The target was an anti-sigma factor antagonist from Colwelliaceae, with the sequence: MLNEIYNLNNDVVIKLFEDLDADAVKAMKADLASYAELSSDIVIDLKDVDFIDSSGIGAIVFLYKRMVAKGKLVAVVGLNEQPKELFKMLMLDKTIHCFDSLEHYVTTAGMLKAV

Its binding site was a largely helical surface, with hydrophobic patches bordered by charged side chains. The starting design was a 73-residue minibinder: WSEGLDLNLEDKKDMIKLAEKLLRILSEQIKKLEANVDKAKRPDIRRQTRMLRTLMRELRRDRRFLVRDDENA

In silico complex, binder last:
């Protein structure tokens, strides 16, 4: 199972599994295109993802740009050691809202949506 | 990127701009890591520098493919 999608309040959570590399992104191509058409705020859950490369970054930013263009909020949760290091080095944590966990996102998301 | 993502023309332009932005960020990060010659020889710093250079190579390749695809459209 490469990915899972479910509703949480008014958000859609897109949970990813395993390494987010070129093979995974290619295998999820139709799913990613489908997620880019969502009309809700989204949460990208990376809790079970231990490795991301440039292909994975491209997939996340592709989805981010499509959703932000529609005025939707995008959050990333559950960055583990390697993905977190990569986000920080690329300064993506300054562009995309990142939270330590889905629970942390839920407790603080009201402030983001109130603005 | 072009093989794994369903990119339209606007997406391709956005992803080219992303690659250019990330390449600039990575170049500045490498300059910082190499600014102190003695510290740049530390194994942890060399690992980070190697990882950033590998990522730059990947991003340059992805940008090149996107530019080729745009020219053929």
């Amino acid at each position: 199972m490469l990915n899972e999608i479910y509703n949480l309040n008014n958000d859609v959570v897109i949970k990813l599994f395993e390494d987010l590399d070129a093979d995974a992104v290619k295998a999820m191509k139709a799913d990613l295109a489908s997620y880019a058409e969502l009309s809700s705020d989204i949460v990208i859950d990376l809790k079970d993802v231990d490795f991301i490369d440039s292909s994975g970054i491209g997939a996340i930013v592709f989805l981010y740009k499509r959703m932000v263009a529609k005025g939707k909020l995008v959050a990333v949760v559950g960055l583990n050691e390697q993905p977190k290091e990569l986000f920080k080095m690329l300064m993506l944590d300054k562009t995309i809202h990142c939270f330590d966990s889905l629970e942390h996102y839920v407790t603080t998301a009201g402030m983001l949506k109130a603005v | 990127w072009s093989e794994g993502l369903d990119l339209n023309l606007e997406d391709k332009k956005d992803m080219i701009k992303l690659a250019e932005k990330l390449l600039r960020i990575l170049s500045e990060q490498i300059k910082k890591l190499e600014a102190n010659v003695d510290k740049a020889k530390r194994p942890d710093i060399r690992r980070q520098t190697r990882m950033l250079r590998t990522l730059m190579r990947e991003l340059r390749r992805d940008r090149r493919f996107l530019v080729r695809d745009d020219e053929n459209a």

The binder's N-terminal loop lay across target Gly58, Ala59 and Phe62, its first helix ran from target Arg66 towards Leu90 and Met91, and its third helix met target Ser54, Glu85 and Met89. Every structure and every change in binding described here was computed, and none was checked by measurement. Each round was compared with the parent sequence, meaning the best design up to that point, and mutations were carried forward only if the variant outranked it.

The first round, L7R, probably brought a large loss in predicted affinity. Leu7, in the binder's loop, had rested against target Phe62, and the arginine variant could not be placed reliably on the target. Leucine offers an aromatic ring a compact nonpolar partner, a role that a long, charged side chain presumably filled poorly.

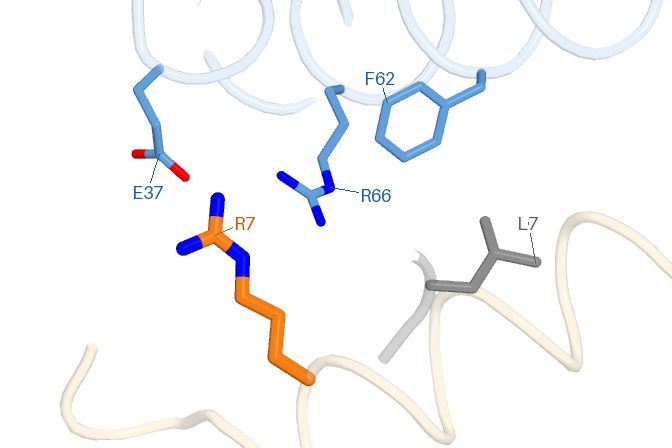
L7R, laid onto the parent's pose near target Glu37, Phe62 and Arg66, with the old side chain in gray, the new one in orange and target residues in blue. Throughout, dashed lines are the polar contacts of just the one model drawn; only those that persist from model to model count as bonds in the text.

The G4W variant was predicted to engage the target much less strongly than the parent sequence did. Binder Gly4, also in the loop, had only grazed target Val25, Lys26 and Lys29, and no dependable complex emerged with tryptophan. The loop may have needed either the small size of glycine or its unusual backbone freedom.

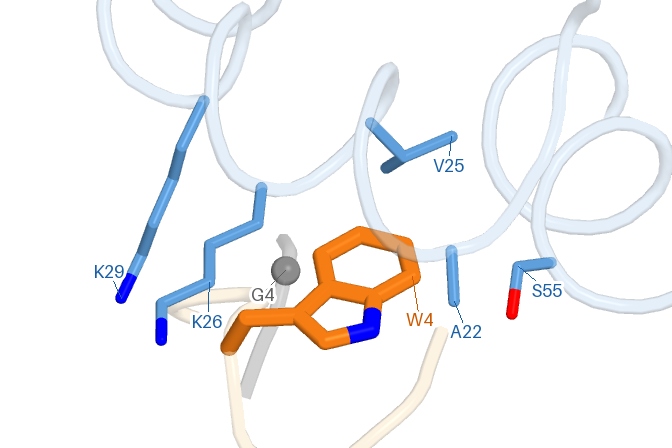
G4W beside target Ala22, Val25, Lys26, Lys29 and Ser55.

With D11A+Q29H+E58M, the binder likely ranked far below the parent sequence in predicted binding. In the first helix, Asp11 had touched target Phe62 and formed a salt bridge with Arg66, while Gln29 had hydrogen-bonded to the backbone of target Met89. In the third helix, Glu58 had hydrogen-bonded to target Ser54. The variant had no well-defined binding mode, plausibly because these polar links were disturbed together, but no single mutation could be blamed.

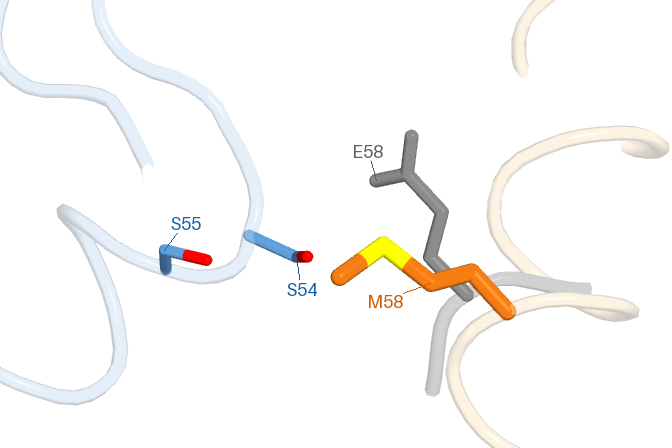
E58M, laid onto the parent's pose near target Ser54 and Ser55.

As for I25L, modelled binding was essentially unaffected. Both side chains, projecting from the first helix, lay against target Leu90 and Met91, although binder Asp11 lost its contact with target Phe62 in the variant. This patch appeared to accept either branching pattern, and Ile25 was retained.

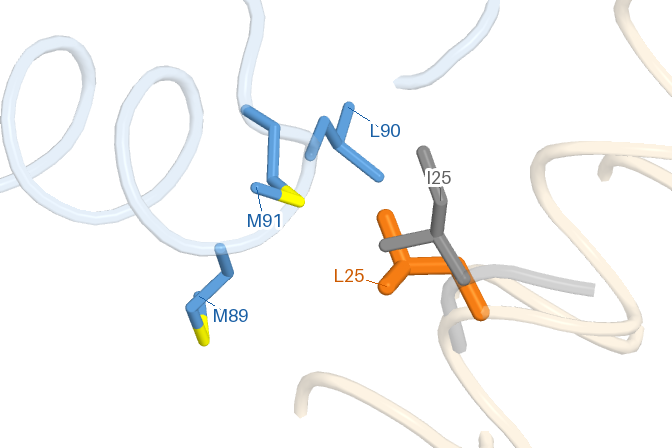
I25L beside target Met89, Leu90 and Met91.

The computed result for L5I was a probable large loss in affinity. Leu5 of the binder's loop had nestled among target Val25, Ala59 and Phe62, whereas the isoleucine variant gave no trustworthy pose. Since the two residues are similarly hydrophobic, shape was the likelier cause: branching next to the backbone may have spoiled the fit or the loop's conformation.

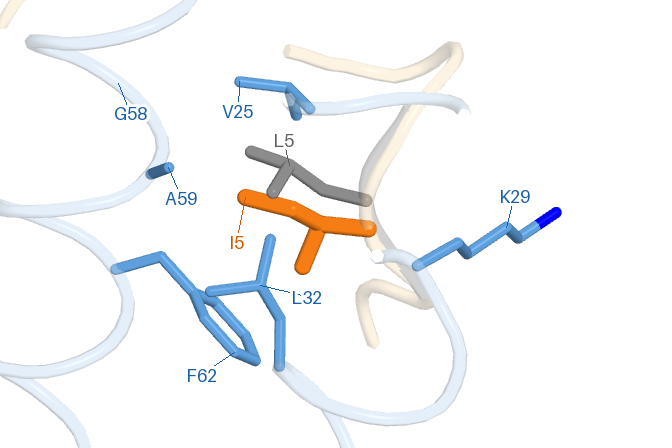
L5I among target Val25, Lys29, Leu32, Gly58, Ala59 and Phe62.

The L26A variant was predicted to engage the target much more strongly than the parent sequence did. Leu26, in the first helix, had pressed against target Leu90, which alanine scarcely reached. Elsewhere, binder Gln29 gained packing against target Met89, binder Gln48 against target Glu85, and binder Glu58 formed a hydrogen bond to the backbone of target Ser54. Removing bulk may thus have let the helices settle more favorably. This variant became the parent sequence.

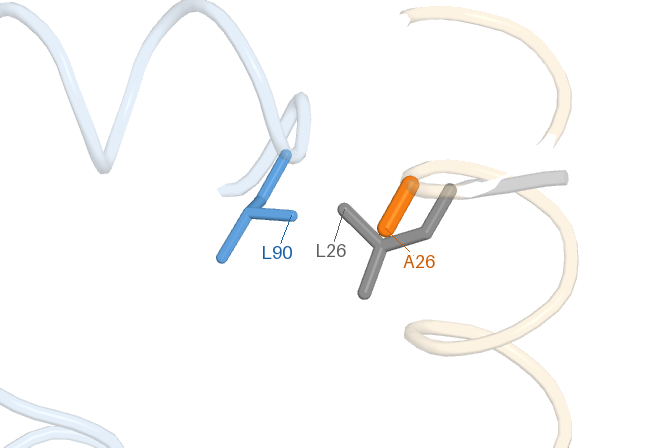
L26A beside target Leu90.

With D11E+D44K+F65E, the binder likely ranked above the parent sequence in predicted binding. Glu11 kept the salt bridge to target Arg66 but gave up the contact with Phe62. In the third helix, Lys44 just brushed target Glu85, where Asp44 had made no lasting contact, and position 65 had no steady partner before or after. Binder Leu5 shifted from target Val25 to Gly58, while packing was lost between binder Leu22 and target Leu90 and between binder Gln48 and target Glu85. The longer reach of glutamate, or a positive charge near Glu85, could have helped, but neither was tested alone. All three mutations were carried forward.

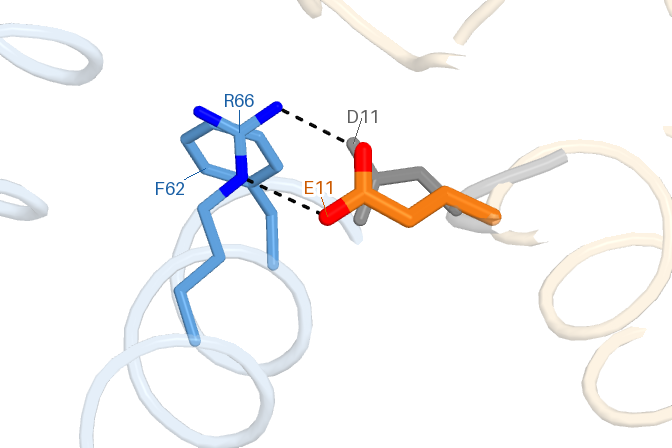
D11E beside target Phe62 and Arg66.

In the case of L18W, predicted binding hardly changed. Leu18, in the first helix, had contacted target Val61. Tryptophan kept that contact and extended to target Lys65 and Leu92, and binder Met15 also met Val61. There seemed to be room for a large ring but little to gain from it, so leucine stayed.

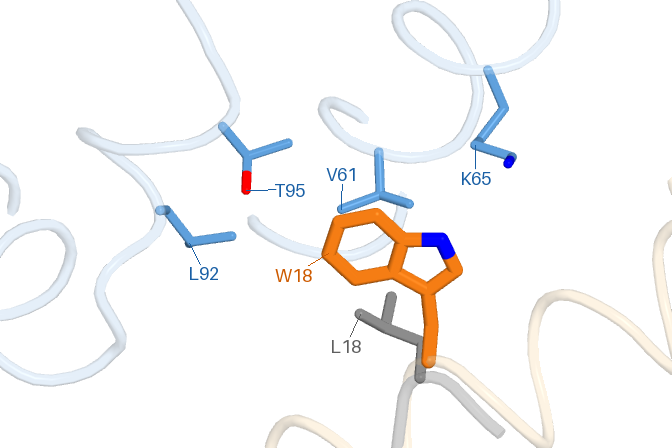
L18W near target Val61, Lys65, Leu92 and Thr95.

L5V+R47S+E58H probably caused a large drop in predicted affinity. In the loop, Val5 still touched target Phe62 but no longer reached Gly58 or Ala59. In the third helix, Ser47 lost the salt bridge that arginine had made with target Glu85, and His58 merely skimmed target Ser54, without the backbone hydrogen bond. Binder Glu3 also let go of target Lys26 and Lys29, while binder Asp6 traded a backbone hydrogen bond with target Arg66 for a salt bridge with Lys29. The disturbed loop was consistent with the L5I result, although the three effects could not be separated.

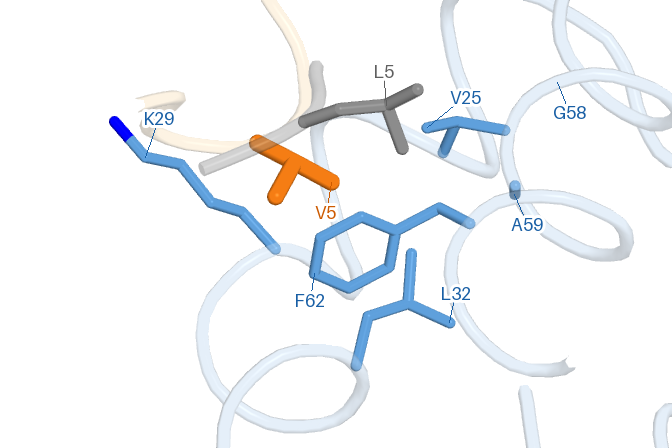
L5V among target Val25, Lys29, Leu32, Gly58, Ala59 and Phe62.

The E3D variant was expected to engage the target about as strongly as the parent sequence did. The shorter loop residue preserved the backbone hydrogen bond with target Lys29 but lost the salt bridge to Lys26. That ion pair apparently contributed little, as is common near solvent. Glu3 was kept.

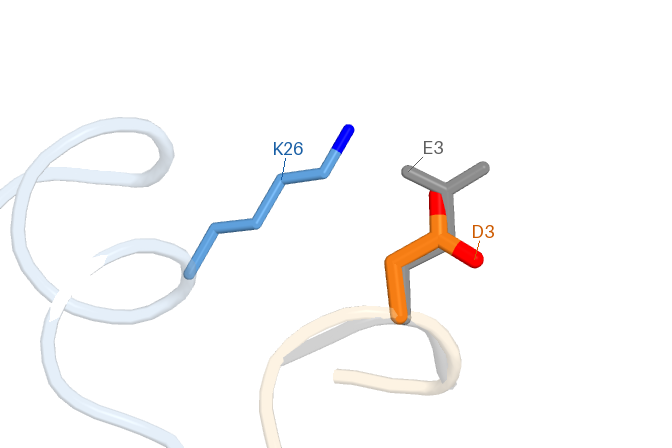
E3D beside target Lys26.

With E11Y, the binder likely fell far below the parent sequence in modelled binding. Tyrosine leaned on target Phe62 in place of the salt bridge to Arg66. In the loop, binder Leu5 lost target Gly58, and binder Asp6 lost its backbone hydrogen bond with Arg66. New packing of binder Leu22 and Met51 against target Leu90 and Met89, respectively, did not compensate. An acid at position 11 therefore seemed to help secure both the helix and the neighboring loop.

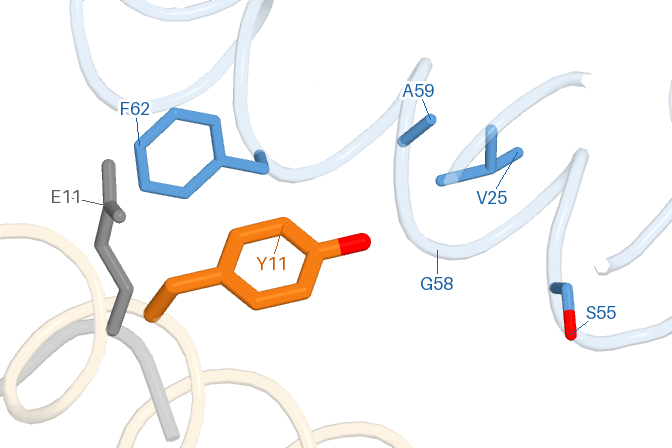
E11Y, with the parent binder laid onto the new pose, near target Val25, Ser55, Gly58, Ala59 and Phe62.

For E58Q, computed binding was about the same. Binder Glu58 had hydrogen-bonded to the backbone of target Ser54 while lying close to the like charge of Asp53. Glutamine kept that bond, added another to Ser54 and packed against Asp53, and binder Gln48 regained packing with target Glu85. These seemingly favorable changes brought no clear advantage, and the mutation was not adopted.

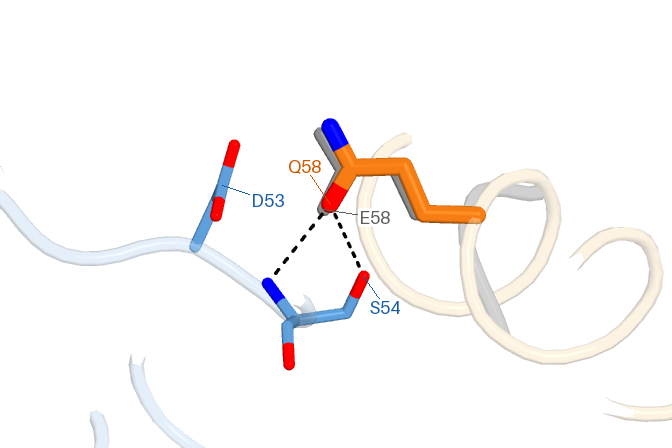
E58Q beside target Asp53 and Ser54.

The prediction for D70V was a probable gain in affinity. Neither residue at this position, late in the third helix, made a persistent contact with the target, and the only new contact was between binder Met15 and target Lys65. The contacts did not readily explain the result, though an indirect effect on the binder's charge or fold was possible. Val70 joined the parent sequence.

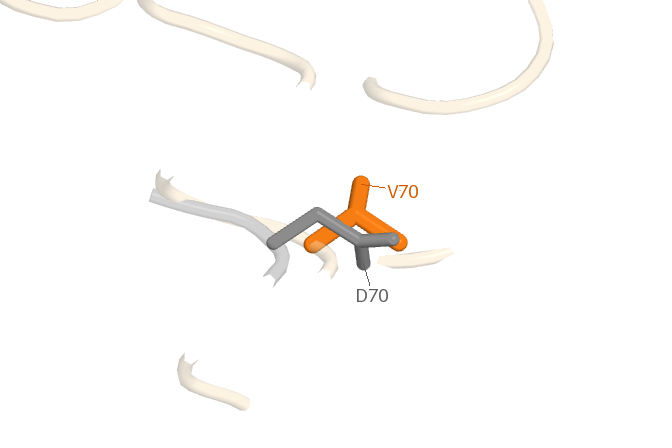
D70V, with no target residue close enough to be drawn.

Made again in this background, the E58Q variant was predicted to engage the target about as strongly as the parent sequence did. Glutamine again removed the like-charge pairing with target Asp53, packed against it and added a hydrogen bond to Ser54. Any repulsion there appeared to cost little, and Glu58 remained.

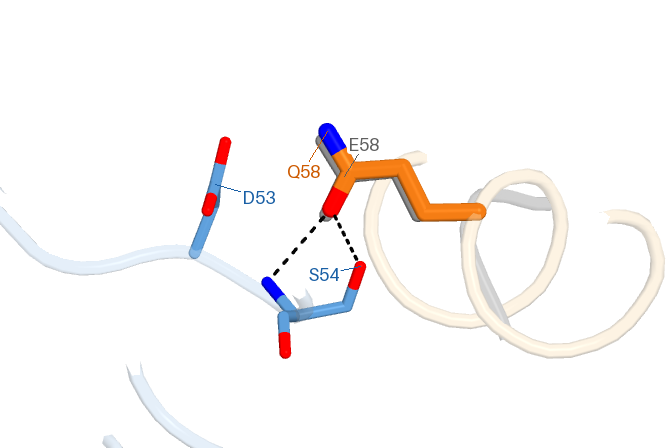
E58Q in the Val70 background, beside target Asp53 and Ser54.

With L22K, the binder likely ranked far below the parent sequence in predicted affinity. Leu22, in the first helix, had been only loosely in touch with target Ile57, Leu90 and Leu92. Lysine hydrogen-bonded to the Leu90 backbone and lay against Leu92. Binder Glu58 gained a hydrogen bond to target Ser54, and binder Met15 lost target Lys65. The cost of drawing a charge out of water into nonpolar surroundings probably outweighed the added contacts.

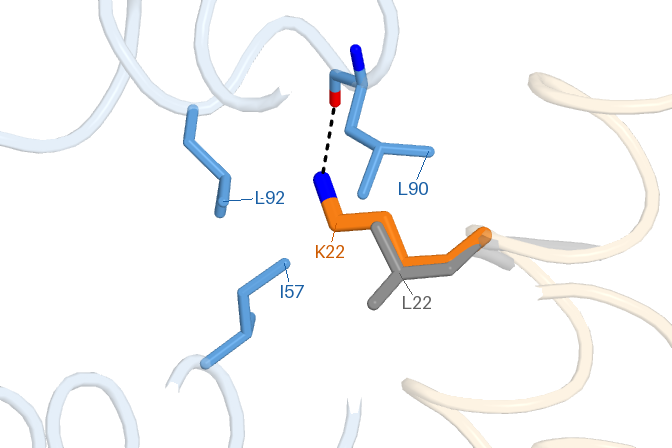
L22K near target Ile57, Leu90 and Leu92.

As for G4M+L7I+A26F, modelled binding suffered severely. Binder Gly4 had sat lightly by target Val25, Lys26 and Lys29, binder Leu7 against target Phe62, and binder Ala26 at the edge of target Leu90. No reliable arrangement was found for the variant. Earlier rounds suggested that bulk at position 4 or 26 was unwelcome, but the share of each mutation remained unknown.

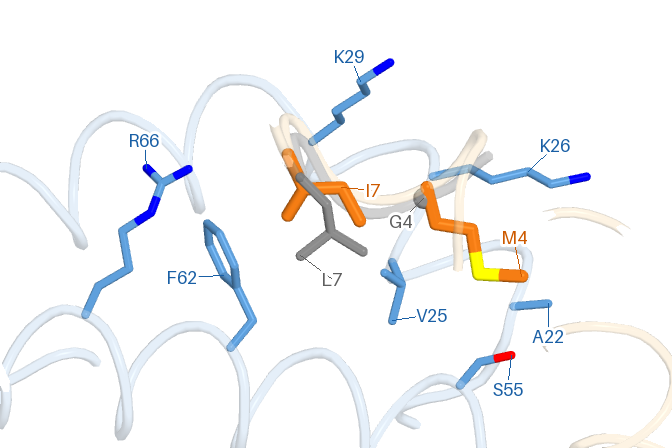
G4M+L7I near target Ala22, Val25, Lys26, Lys29, Ser55, Phe62 and Arg66.

L18F probably made no real difference to predicted affinity. Phenylalanine kept the contact with target Val61 and added Leu92, while binder Asp14 formed a salt bridge with target Lys65 and binder Met15 reached Val61. As with tryptophan, a broader footprint brought no evident benefit, and Leu18 was retained.

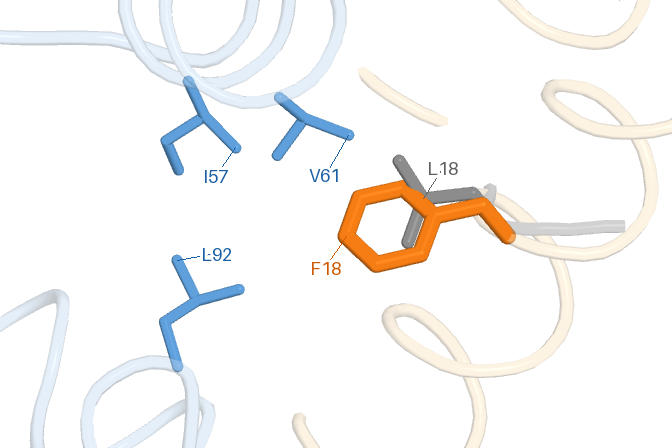
L18F near target Ile57, Val61 and Leu92.

The E58D variant was computed to engage the target about as strongly as the parent sequence did. Aspartate remained near the negative charge of target Asp53 but lost both the packing and the backbone hydrogen bond with Ser54. Those contacts thus seemed dispensable, and the parent sequence was unchanged.

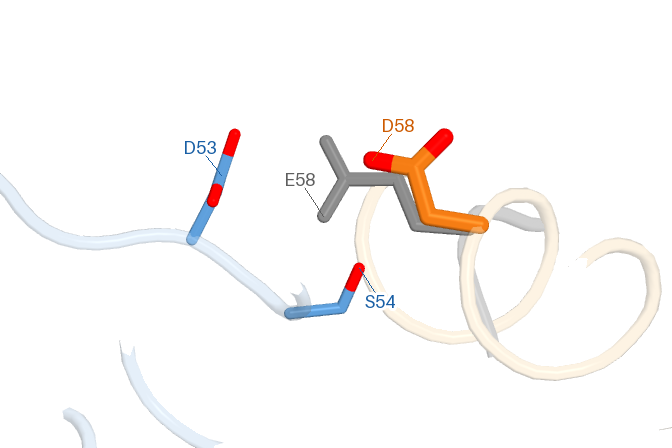
E58D beside target Asp53 and Ser54.

The best design overall carried D11E+L26A+D44K+F65E+D70V. It had a confidently modelled interface and ranked far above the starting design in predicted binding. Its sequence was: WSEGLDLNLEEKKDMIKLAEKLLRIASEQIKKLEANVDKAKRPKIRRQTRMLRTLMRELRRDRRELVRDVENA

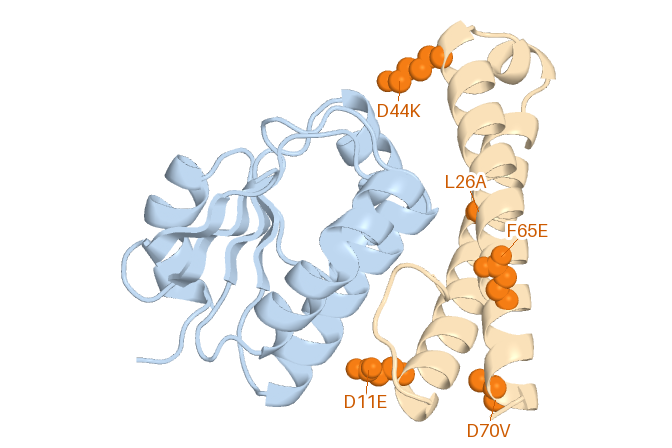
The whole final complex, with the target in pale blue, the binder in pale orange and the side chains that differ from the start as orange spheres.

Taken together, the predictions favored a binder whose N-terminal loop fitted closely around target Gly58, Ala59 and Phe62, with glycine at position 4 and leucines at positions 5 and 7. In the first helix, they favored an acid at position 11 to pair with target Arg66, nonpolar residues at positions 22 and 25 facing the patch around target Leu90, and a small residue at position 26. The modelled interface also rested on binder Gln29, Met51, Leu52 and Leu55 around target Met89 and Leu90, binder Arg47 and Gln48 at target Glu85, and binder Trp1 at target Ser54 and Gly58, although none of these was varied alone. Valine was preferred to aspartate at position 70 for unclear reasons. There was latitude at binder position 3 for either acid, at 18 for leucine or a large aromatic residue, and at 58 for glutamate, glutamine or aspartate. The predictions argued against bulk at positions 4 and 26, branching next to the backbone at 5, positive charge at 7 or 22, and loss of the acid at 11.